# Editing a minibinder against a heme-binding protein

The target is a heme-binding protein: MTDVTRTASVSTITAEFAQELVVRAVEAATANGKPMVITVCDREGTLKAFVRMDGAPLLSVQISQDKAYTAVAFGIPTDQWHEFIKDDEPLRIGIPHTPRLVTFGGGYPLVVDGEIVGGIGVSGGHYNDDMVVAQGALRAVGLAD

The starting minibinder is: GLAEQMERRKQELLALARRDYRQALAEGMFEDEAEMRRELAGSEERIREFMAEQNEAYQEIARRRQ

A model of the two together, with the target as the first chain:
Amino acid sequence: MTDVTRTASVSTITAEFAQELVVRAVEAATANGKPMVITVCDREGTLKAFVRMDGAPLLSVQISQDKAYTAVAFGIPTDQWHEFIKDDEPLRIGIPHTPRLVTFGGGYPLVVDGEIVGGIGVSGGHYNDDMVVAQGALRAVGLAD
Amino acid sequence: GLAEQMERRKQELLALARRDYRQALAEGMFEDEAEMRRELAGSEERIREFMAEQNEAYQEIARRRQ
């Protein structure tokens, strides 16, 4: 008879590292000249660290969280969705109806020691600015080149 | 590990594609189920290629950090 394993261990982002990412993203947003909302979620998509910079748009509060969630849920940067679905009409129409799914840039999975341990989402400007800020934070902590 | 995580995510994306193609059939975008299934097979192949590219990119990042 095969015994069923009843528990599992998974790696997820620590609160300390999530806070560091928020700090680095705020620095990148300040250098970019636009106030942003920054969300870091854990491996399960649960909010881990967050800031709404003074002056950042209200709608960016939820969008930032959805970008982080989408990134960890699918394991792909949110800007990759458009290129992937643009010429596939059923997907282009249907994918946006998936709850919380964001198909534009500013969300990135956090890959540490060979695992996706969380997600970061940045929102506050055009999605290209959001991407610059998110990528700047990732570079600052050694998770991107 | 990352390959296992990406395999699960690939399967979720394939499931979404099947959902969306069935809805498209119901809404009249295809003449019949046979046409829908042929087009879906193409979509599934593109999903596999896309996820393979993403997995390789993350595997390269992991190798550089070891």

Every structure and outcome here is computed, with designs ranked by a score of the predicted interface and not by experiment.

## 1. R65Q

Near the end of its second helix, the binder's R65 hydrogen-bonds to the backbone of target G142 and L143 and rests against L143. What does the shorter, neutral side chain of R65Q do?

The mutant ranks higher and becomes the template, the best design so far, on which further edits are made. Q65 bonds instead to the backbone of target V111 and D113, while binder Q54 gains a hydrogen bond to target Q80. These new partners may seat the helix better.

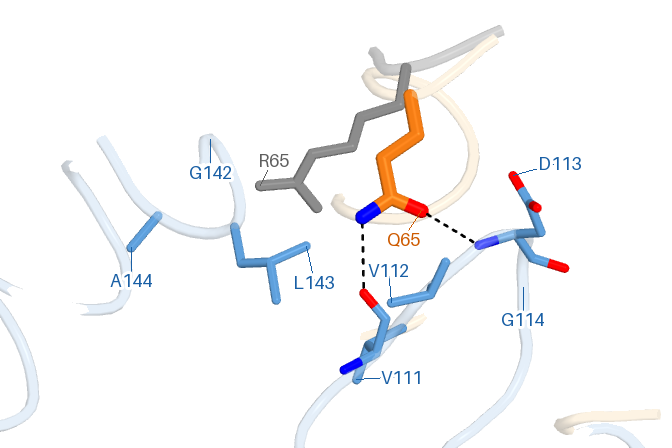
R65Q near target V111, D113, G142 and L143, with the old side chain gray, the new one orange and target residues blue. Here and below, any dashes link polar atoms that lie close in one sampled model; a bond that most other predictions lack is treated as absent in the text.

## 2. Q5T, M29Q and I47M

Binder Q5 touches target R43 and I116 and bonds to the I116 backbone. In the binder's loop, M29 meets target E89 and P90, and in its second helix I47 meets target F84. How do Q5T, M29Q and I47M fare together?

They bring a large predicted loss, and the template stays. The binder can no longer be placed reliably, so no contacts show which edit is responsible.

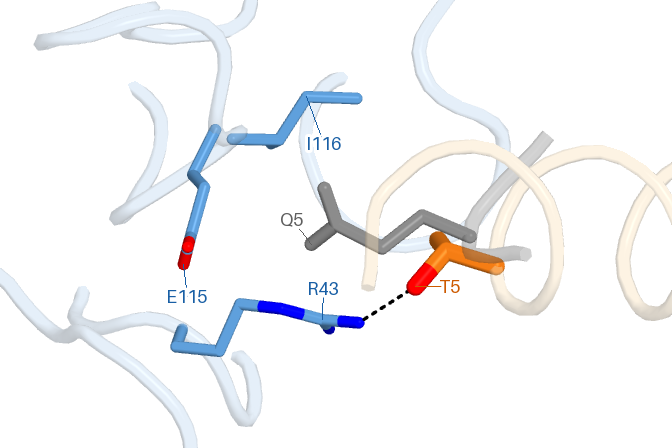
Q5T beside target R43, E115 and I116.

## 3. E12D

On the binder's first helix, E12 only grazes target A73. Does it matter that E12D shortens it by one carbon?

The ranking is essentially unchanged, and the template keeps E12. D12 brushes target F74, binder R9 and M29 add contacts with target I116 and I93 respectively, and binder R8 no longer sits near the like-charged target R43. With the charge preserved, such a marginal contact probably counts for little.

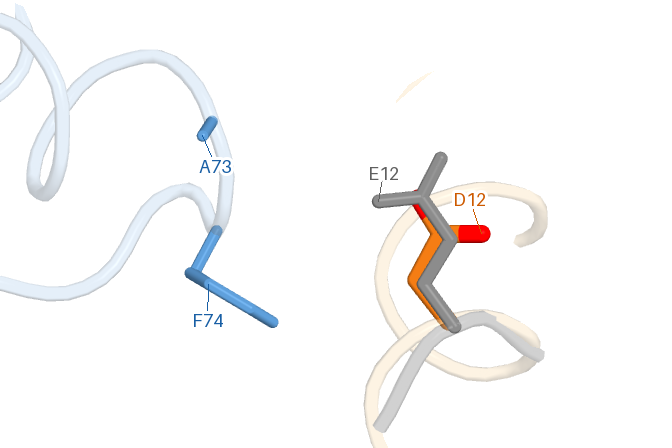
E12D next to target A73 and F74.

## 4. R9W, A17M and Y21R

Binder R9 bonds to the backbone of target V72 and A73 and lies against A73 and F74. Binder A17 just reaches target L91, while binder Y21 bonds to target D88 and covers D88, P90 and L91. What follows from R9W, A17M and Y21R?

This mutant ranks far lower and is set aside, with no dependable model of the complex. Losing the tyrosine's contacts is a plausible cause, but the three edits cannot be separated.

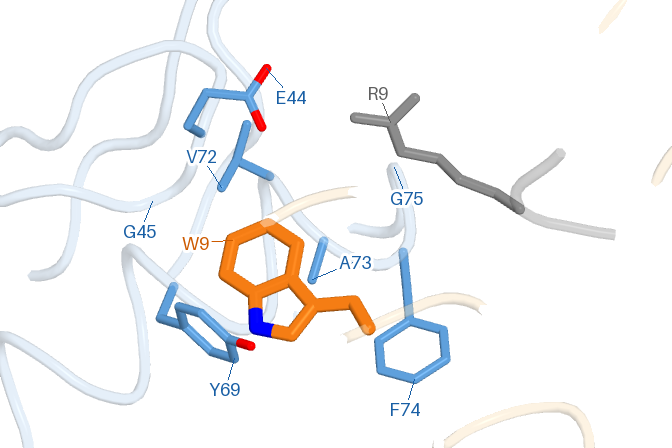
R9W overlaid on the template's pose, near target V72, A73, F74 and G75.

## 5. R9A

R9A removes the binder side chain that bonds to the backbone of target V72 and A73 and leans on A73 and F74. How does a lone methyl group compare?

Predicted affinity increases, and R9A joins the template. A9 keeps only the contact with target F74. Arginine may have paid more to shed water and hold still than its hydrogen bonds returned.

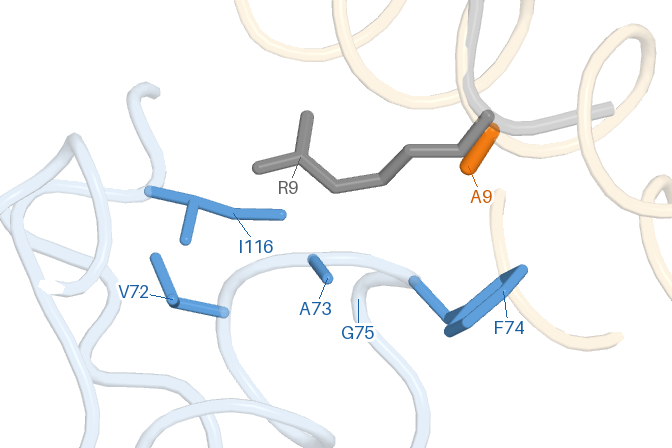
R9A with target V72, A73, F74 and I116.

## 6. Y21H, A24I and S43H

Binder Y21 and S43 both hydrogen-bond to target D88. Y21 also lies over target P90 and L91, and binder A24 touches the same proline. What happens with Y21H, A24I and S43H?

Predicted binding is much weaker, so none is kept. The binder's placement becomes uncertain. Reshaping three neighbours of one small patch may disrupt its fit, though no single edit can be blamed.

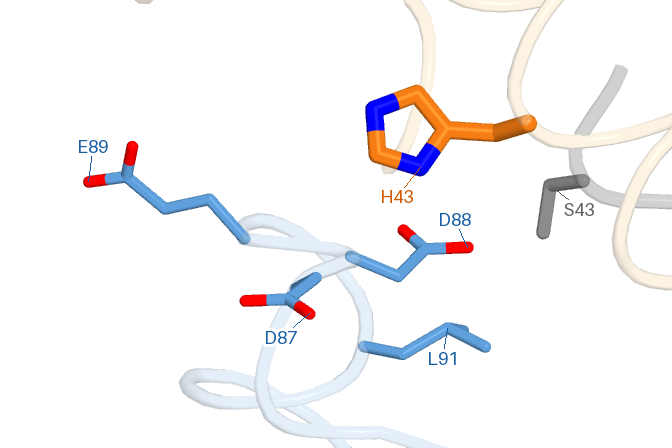
S43H overlaid on the template's pose, near target D87, D88, E89 and L91.

## 7. R19Q

From the first helix, binder R19 hydrogen-bonds to target T98 and the backbone of target G94. What is the effect of R19Q?

The mutant is inferior by the score, and R19 stays. Q19 makes no lasting contact, and binder D20 loses its bond to the target I95 backbone, although binder L13 picks up target F74. Glutamine probably lacks the reach to bridge arginine's two partners.

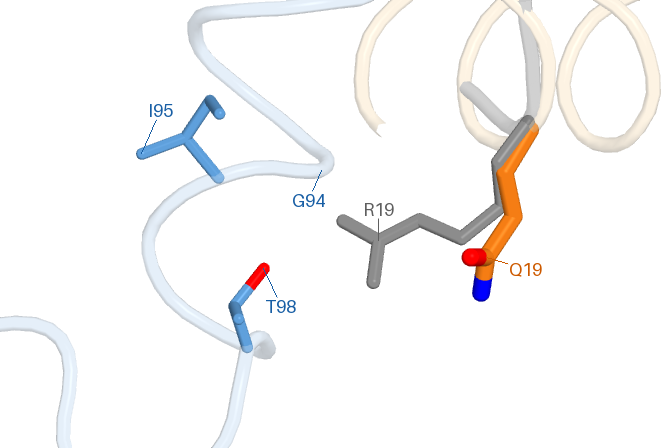
R19Q facing target G94, I95 and T98.

## 8. Y21W

Binder Y21 hydrogen-bonds to target D88 and sets its ring against D88, P90 and L91. How does Y21W, with a larger ring that can also donate a bond, perform?

Predicted affinity decreases sharply, and the tyrosine is retained. W21 still bonds to D88 and touches D88 and P90, but loses L91. That suggests a site sensitive to ring shape, though one missing contact hardly explains so large a drop.

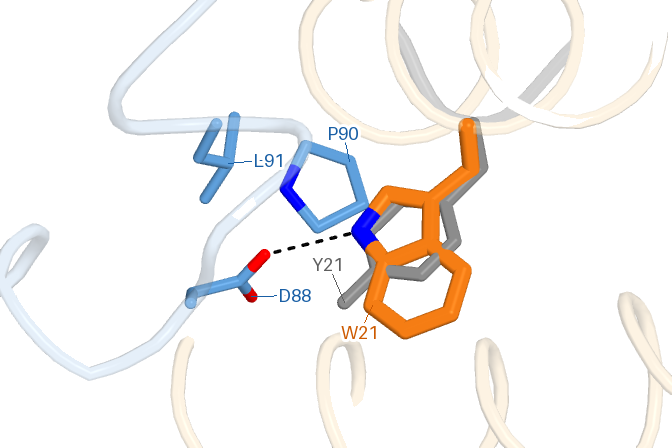
Y21W against target D88, P90 and L91.

## 9. R46H

On the second helix, binder R46 forms a salt bridge with target D88. What comes of R46H, which puts a mostly uncharged ring there?

The two designs rank about level, leaving the template as it is. H46 settles against target F84, while binder D20 loses its bond to target I95 and binder Y21 loses target L91. The new ring contact may offset these losses, or the salt bridge may be worth little.

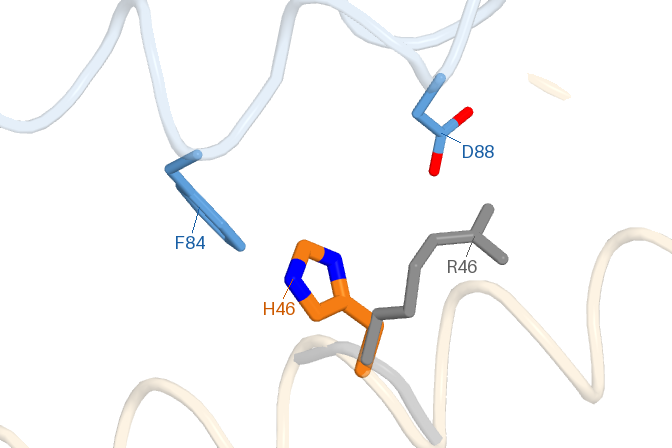
R46H with target F84 and D88.

## 10. M29V, I47V and Y58N

Binder M29 rests on target E89 and P90, binder I47 on target F84, and binder Y58 on the target's strand residues P109 and V111. What if M29V, I47V and Y58N shrink all three?

The result is a large predicted gain, and all three edits enter the template. V29 has no stable target contact, V47 still meets F84, and N58 touches V111 while bonding to the backbone of target G75. Binder M6 now reaches G75 too, and binder Q54 lies against target I76 and Q80. Smaller side chains may let the helices settle closer, but the credit belongs to the set.

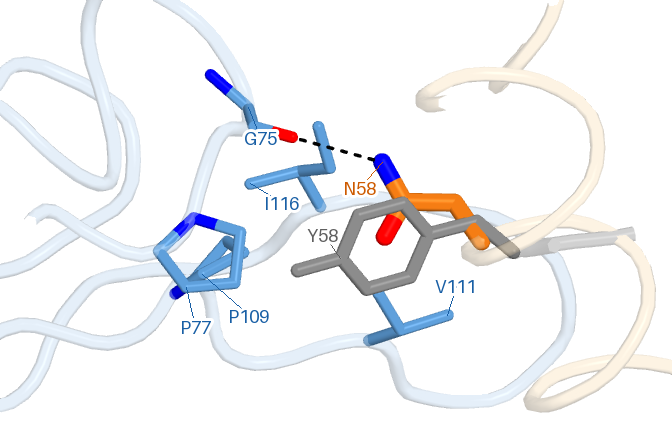
Y58N among target G75, P77, P109 and V111.

## 11. R19Q, V47M and F50Q

Binder R19 bonds to target G94 and T98, binder V47 touches target F84, and binder F50 nestles among target I76, Q80 and F84. Where do R19Q, V47M and F50Q leave the design?

It ranks far below the template and is dropped, with no trustworthy pose to inspect. R19Q is already unfavorable alone, and disturbing the nonpolar cluster around F84 probably adds to the cost.

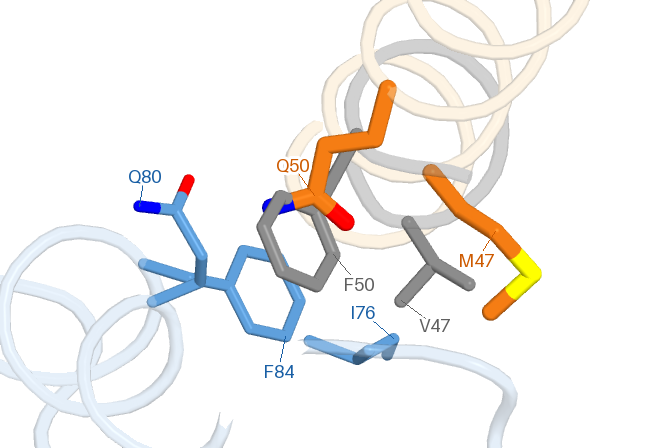
F50Q and V47M overlaid on the template's pose, near target I76, Q80 and F84.

## 12. F50R

The ring of binder F50 contacts target I76, Q80 and F84. How does F50R, a long and charged replacement, do on its own?

Predicted binding is weaker, so F50 remains. R50 touches F84 and bonds to Q80 but loses I76, and binder Q54 trades its contacts with Q80 for target G75. An aromatic ring seems better suited than a charge to this largely nonpolar patch.

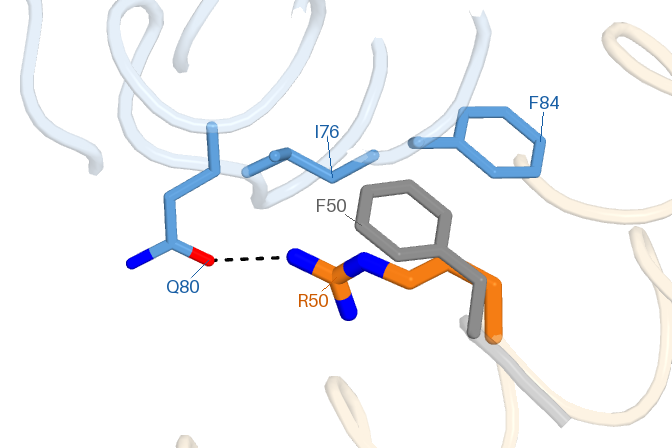
F50R beside target I76, Q80 and F84.

## 13. E44M

Binder E44, on the second helix, has no consistent contact with the target. Does E44M make a difference?

It causes a large predicted loss and is not kept. The complex is no longer modelled with confidence, and the contacts do not explain why. The glutamate might support the binder's own fold or charge balance.

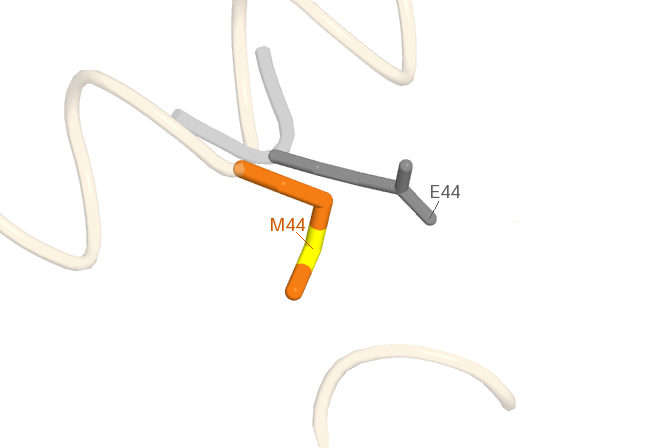
E44M overlaid on the template's pose, with no target residue near enough to draw.

## 14. A9W, E12N and Q65H

Binder A9 and E12 both touch target F74, and binder Q65 bonds to the backbone of target V111 and D113. What do A9W, E12N and Q65H bring?

The mutant ranks lower, and the template stands. W9 bonds to the target A73 backbone and spreads over target A73 to G75 and I116, while N12 only skims A73 and F74. H65 moves to the target stretch from G142 to D145, bonding to both ends. Binder L13 gains F74 and binder M6 loses G75. The added contacts may come at the expense of how the helices sit, though no edit is isolated.

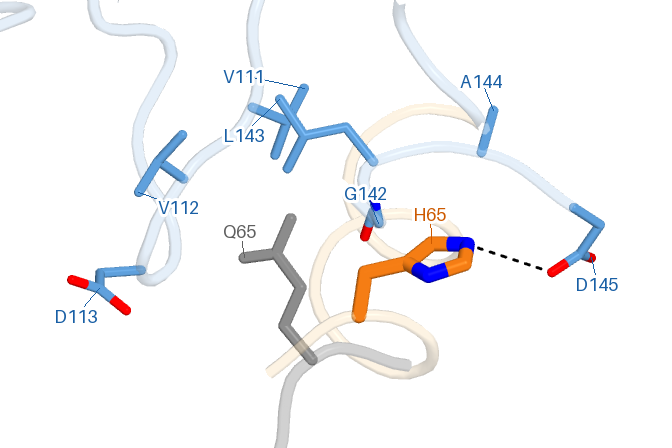
Q65H with target V111, D113, G142, L143 and D145.

## 15. D20Y

Binder D20 lies against target P90, L91 and G94 and bonds to the backbone of target I95. What does the bulkier D20Y change?

Predicted affinity holds about steady, and the template keeps D20. Y20 touches G94 and I95 and bonds to the G94 backbone and target T98, while binder R19 loses those same two bonds. Binder L13 gains target F74. One residue appears to take over the other's job.

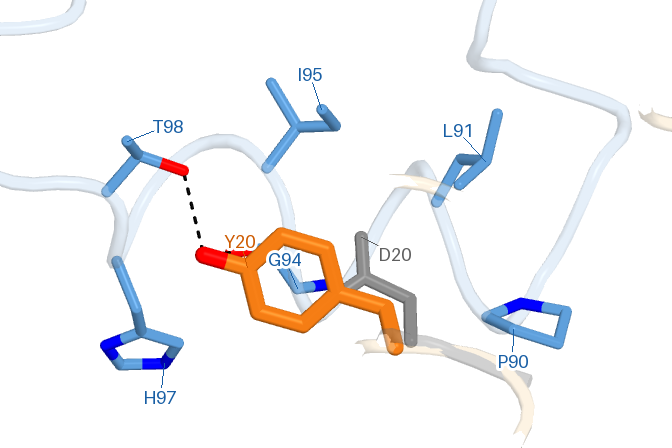
D20Y near target P90, L91, G94, I95 and T98.

## 16. L2H, N58S and A62G

Binder L2 shares a backbone hydrogen bond with target G114 and rests on target I116. Binder N58 bonds to target G75 and touches target V111, and binder A62 grazes V111 and G114. How do L2H, N58S and A62G compare?

Together they give a predicted loss and are discarded. H2 keeps I116 without the backbone bond, S58 only brushes V111 and I116, and G62 stays marginal. Binder M6 also leaves G75. The missing bonds and glycine's tendency to loosen helices could each contribute.

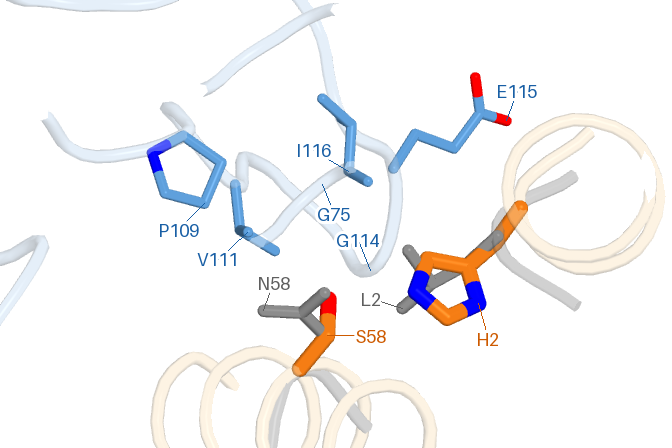
L2H and N58S with target G75, V111, G114 and I116.

## 17. R19K, Q54I and N58Y

Binder R19 bonds to target G94 and T98. Binder Q54 touches target I76 and bonds to target Q80, and binder N58 bonds to target G75 while touching target V111. What results from R19K, Q54I and N58Y?

This mutant is far inferior by the score and is not adopted. K19 finds no steady partner, I54 scarcely meets the target, and Y58 lies on target P77, P109 and V111. Binder R46 gains a bond to the target F84 backbone, and binder M6 loses G75. All three edited positions give up hydrogen bonds, which probably outweighs the added packing.

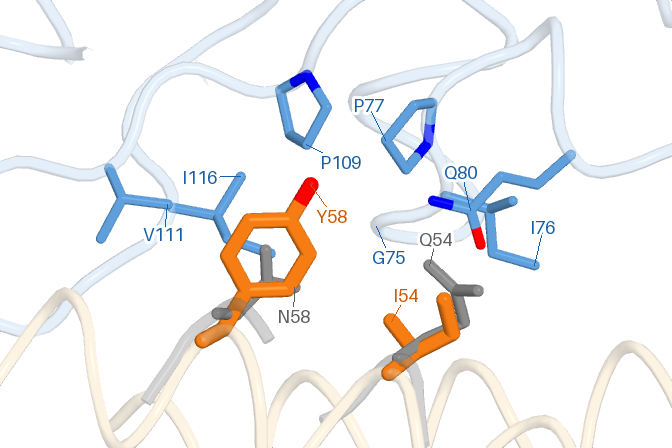
N58Y and Q54I among target G75, I76, P77, Q80, P109 and V111.

## What the target wants from a binder

The best design comes from mutant 10, carries R9A, M29V, I47V, Y58N and R65Q, and ranks far higher than the start: GLAEQMERAKQELLALARRDYRQALAEGVFEDEAEMRRELAGSEERVREFMAEQNEANQEIARRQQ

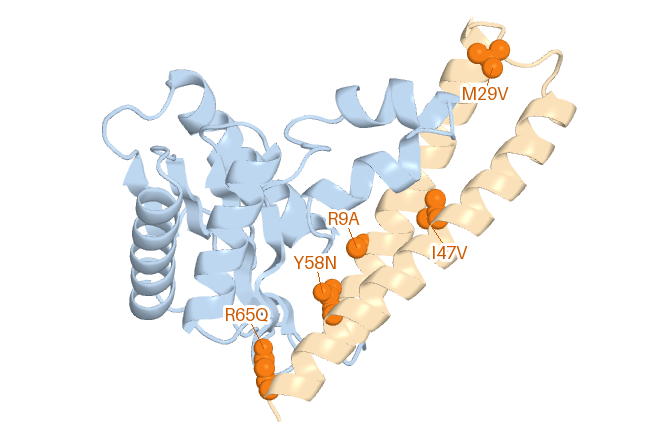
The whole final complex, with the target pale blue, the binder pale orange and side chains that differ from the start as orange spheres.

On the binder's first helix, the predictions favor a small residue at position 9 against target F74, arginine at 19 reaching target G94 and T98, and tyrosine at 21 over target D88, P90 and L91.

On the second helix, they favor phenylalanine at 50 against target I76 and F84, and glutamine at 65 bonding to the backbone of target V111 and D113. Valine at 47 beside target F84, and amides at 54 and 58 bonding to target Q80 and G75, also look favorable, though that evidence comes from combined edits. Binder positions 12, 20 and 46 each tolerate the one replacement tried alone.

The predictions argue against arginine at 9 or 50, glutamine at 19, tryptophan at 21 and methionine in place of binder E44, despite its lack of steady target contact. Overall, they favor a close fit and well-placed hydrogen bonds, many to the target's backbone, over added bulk.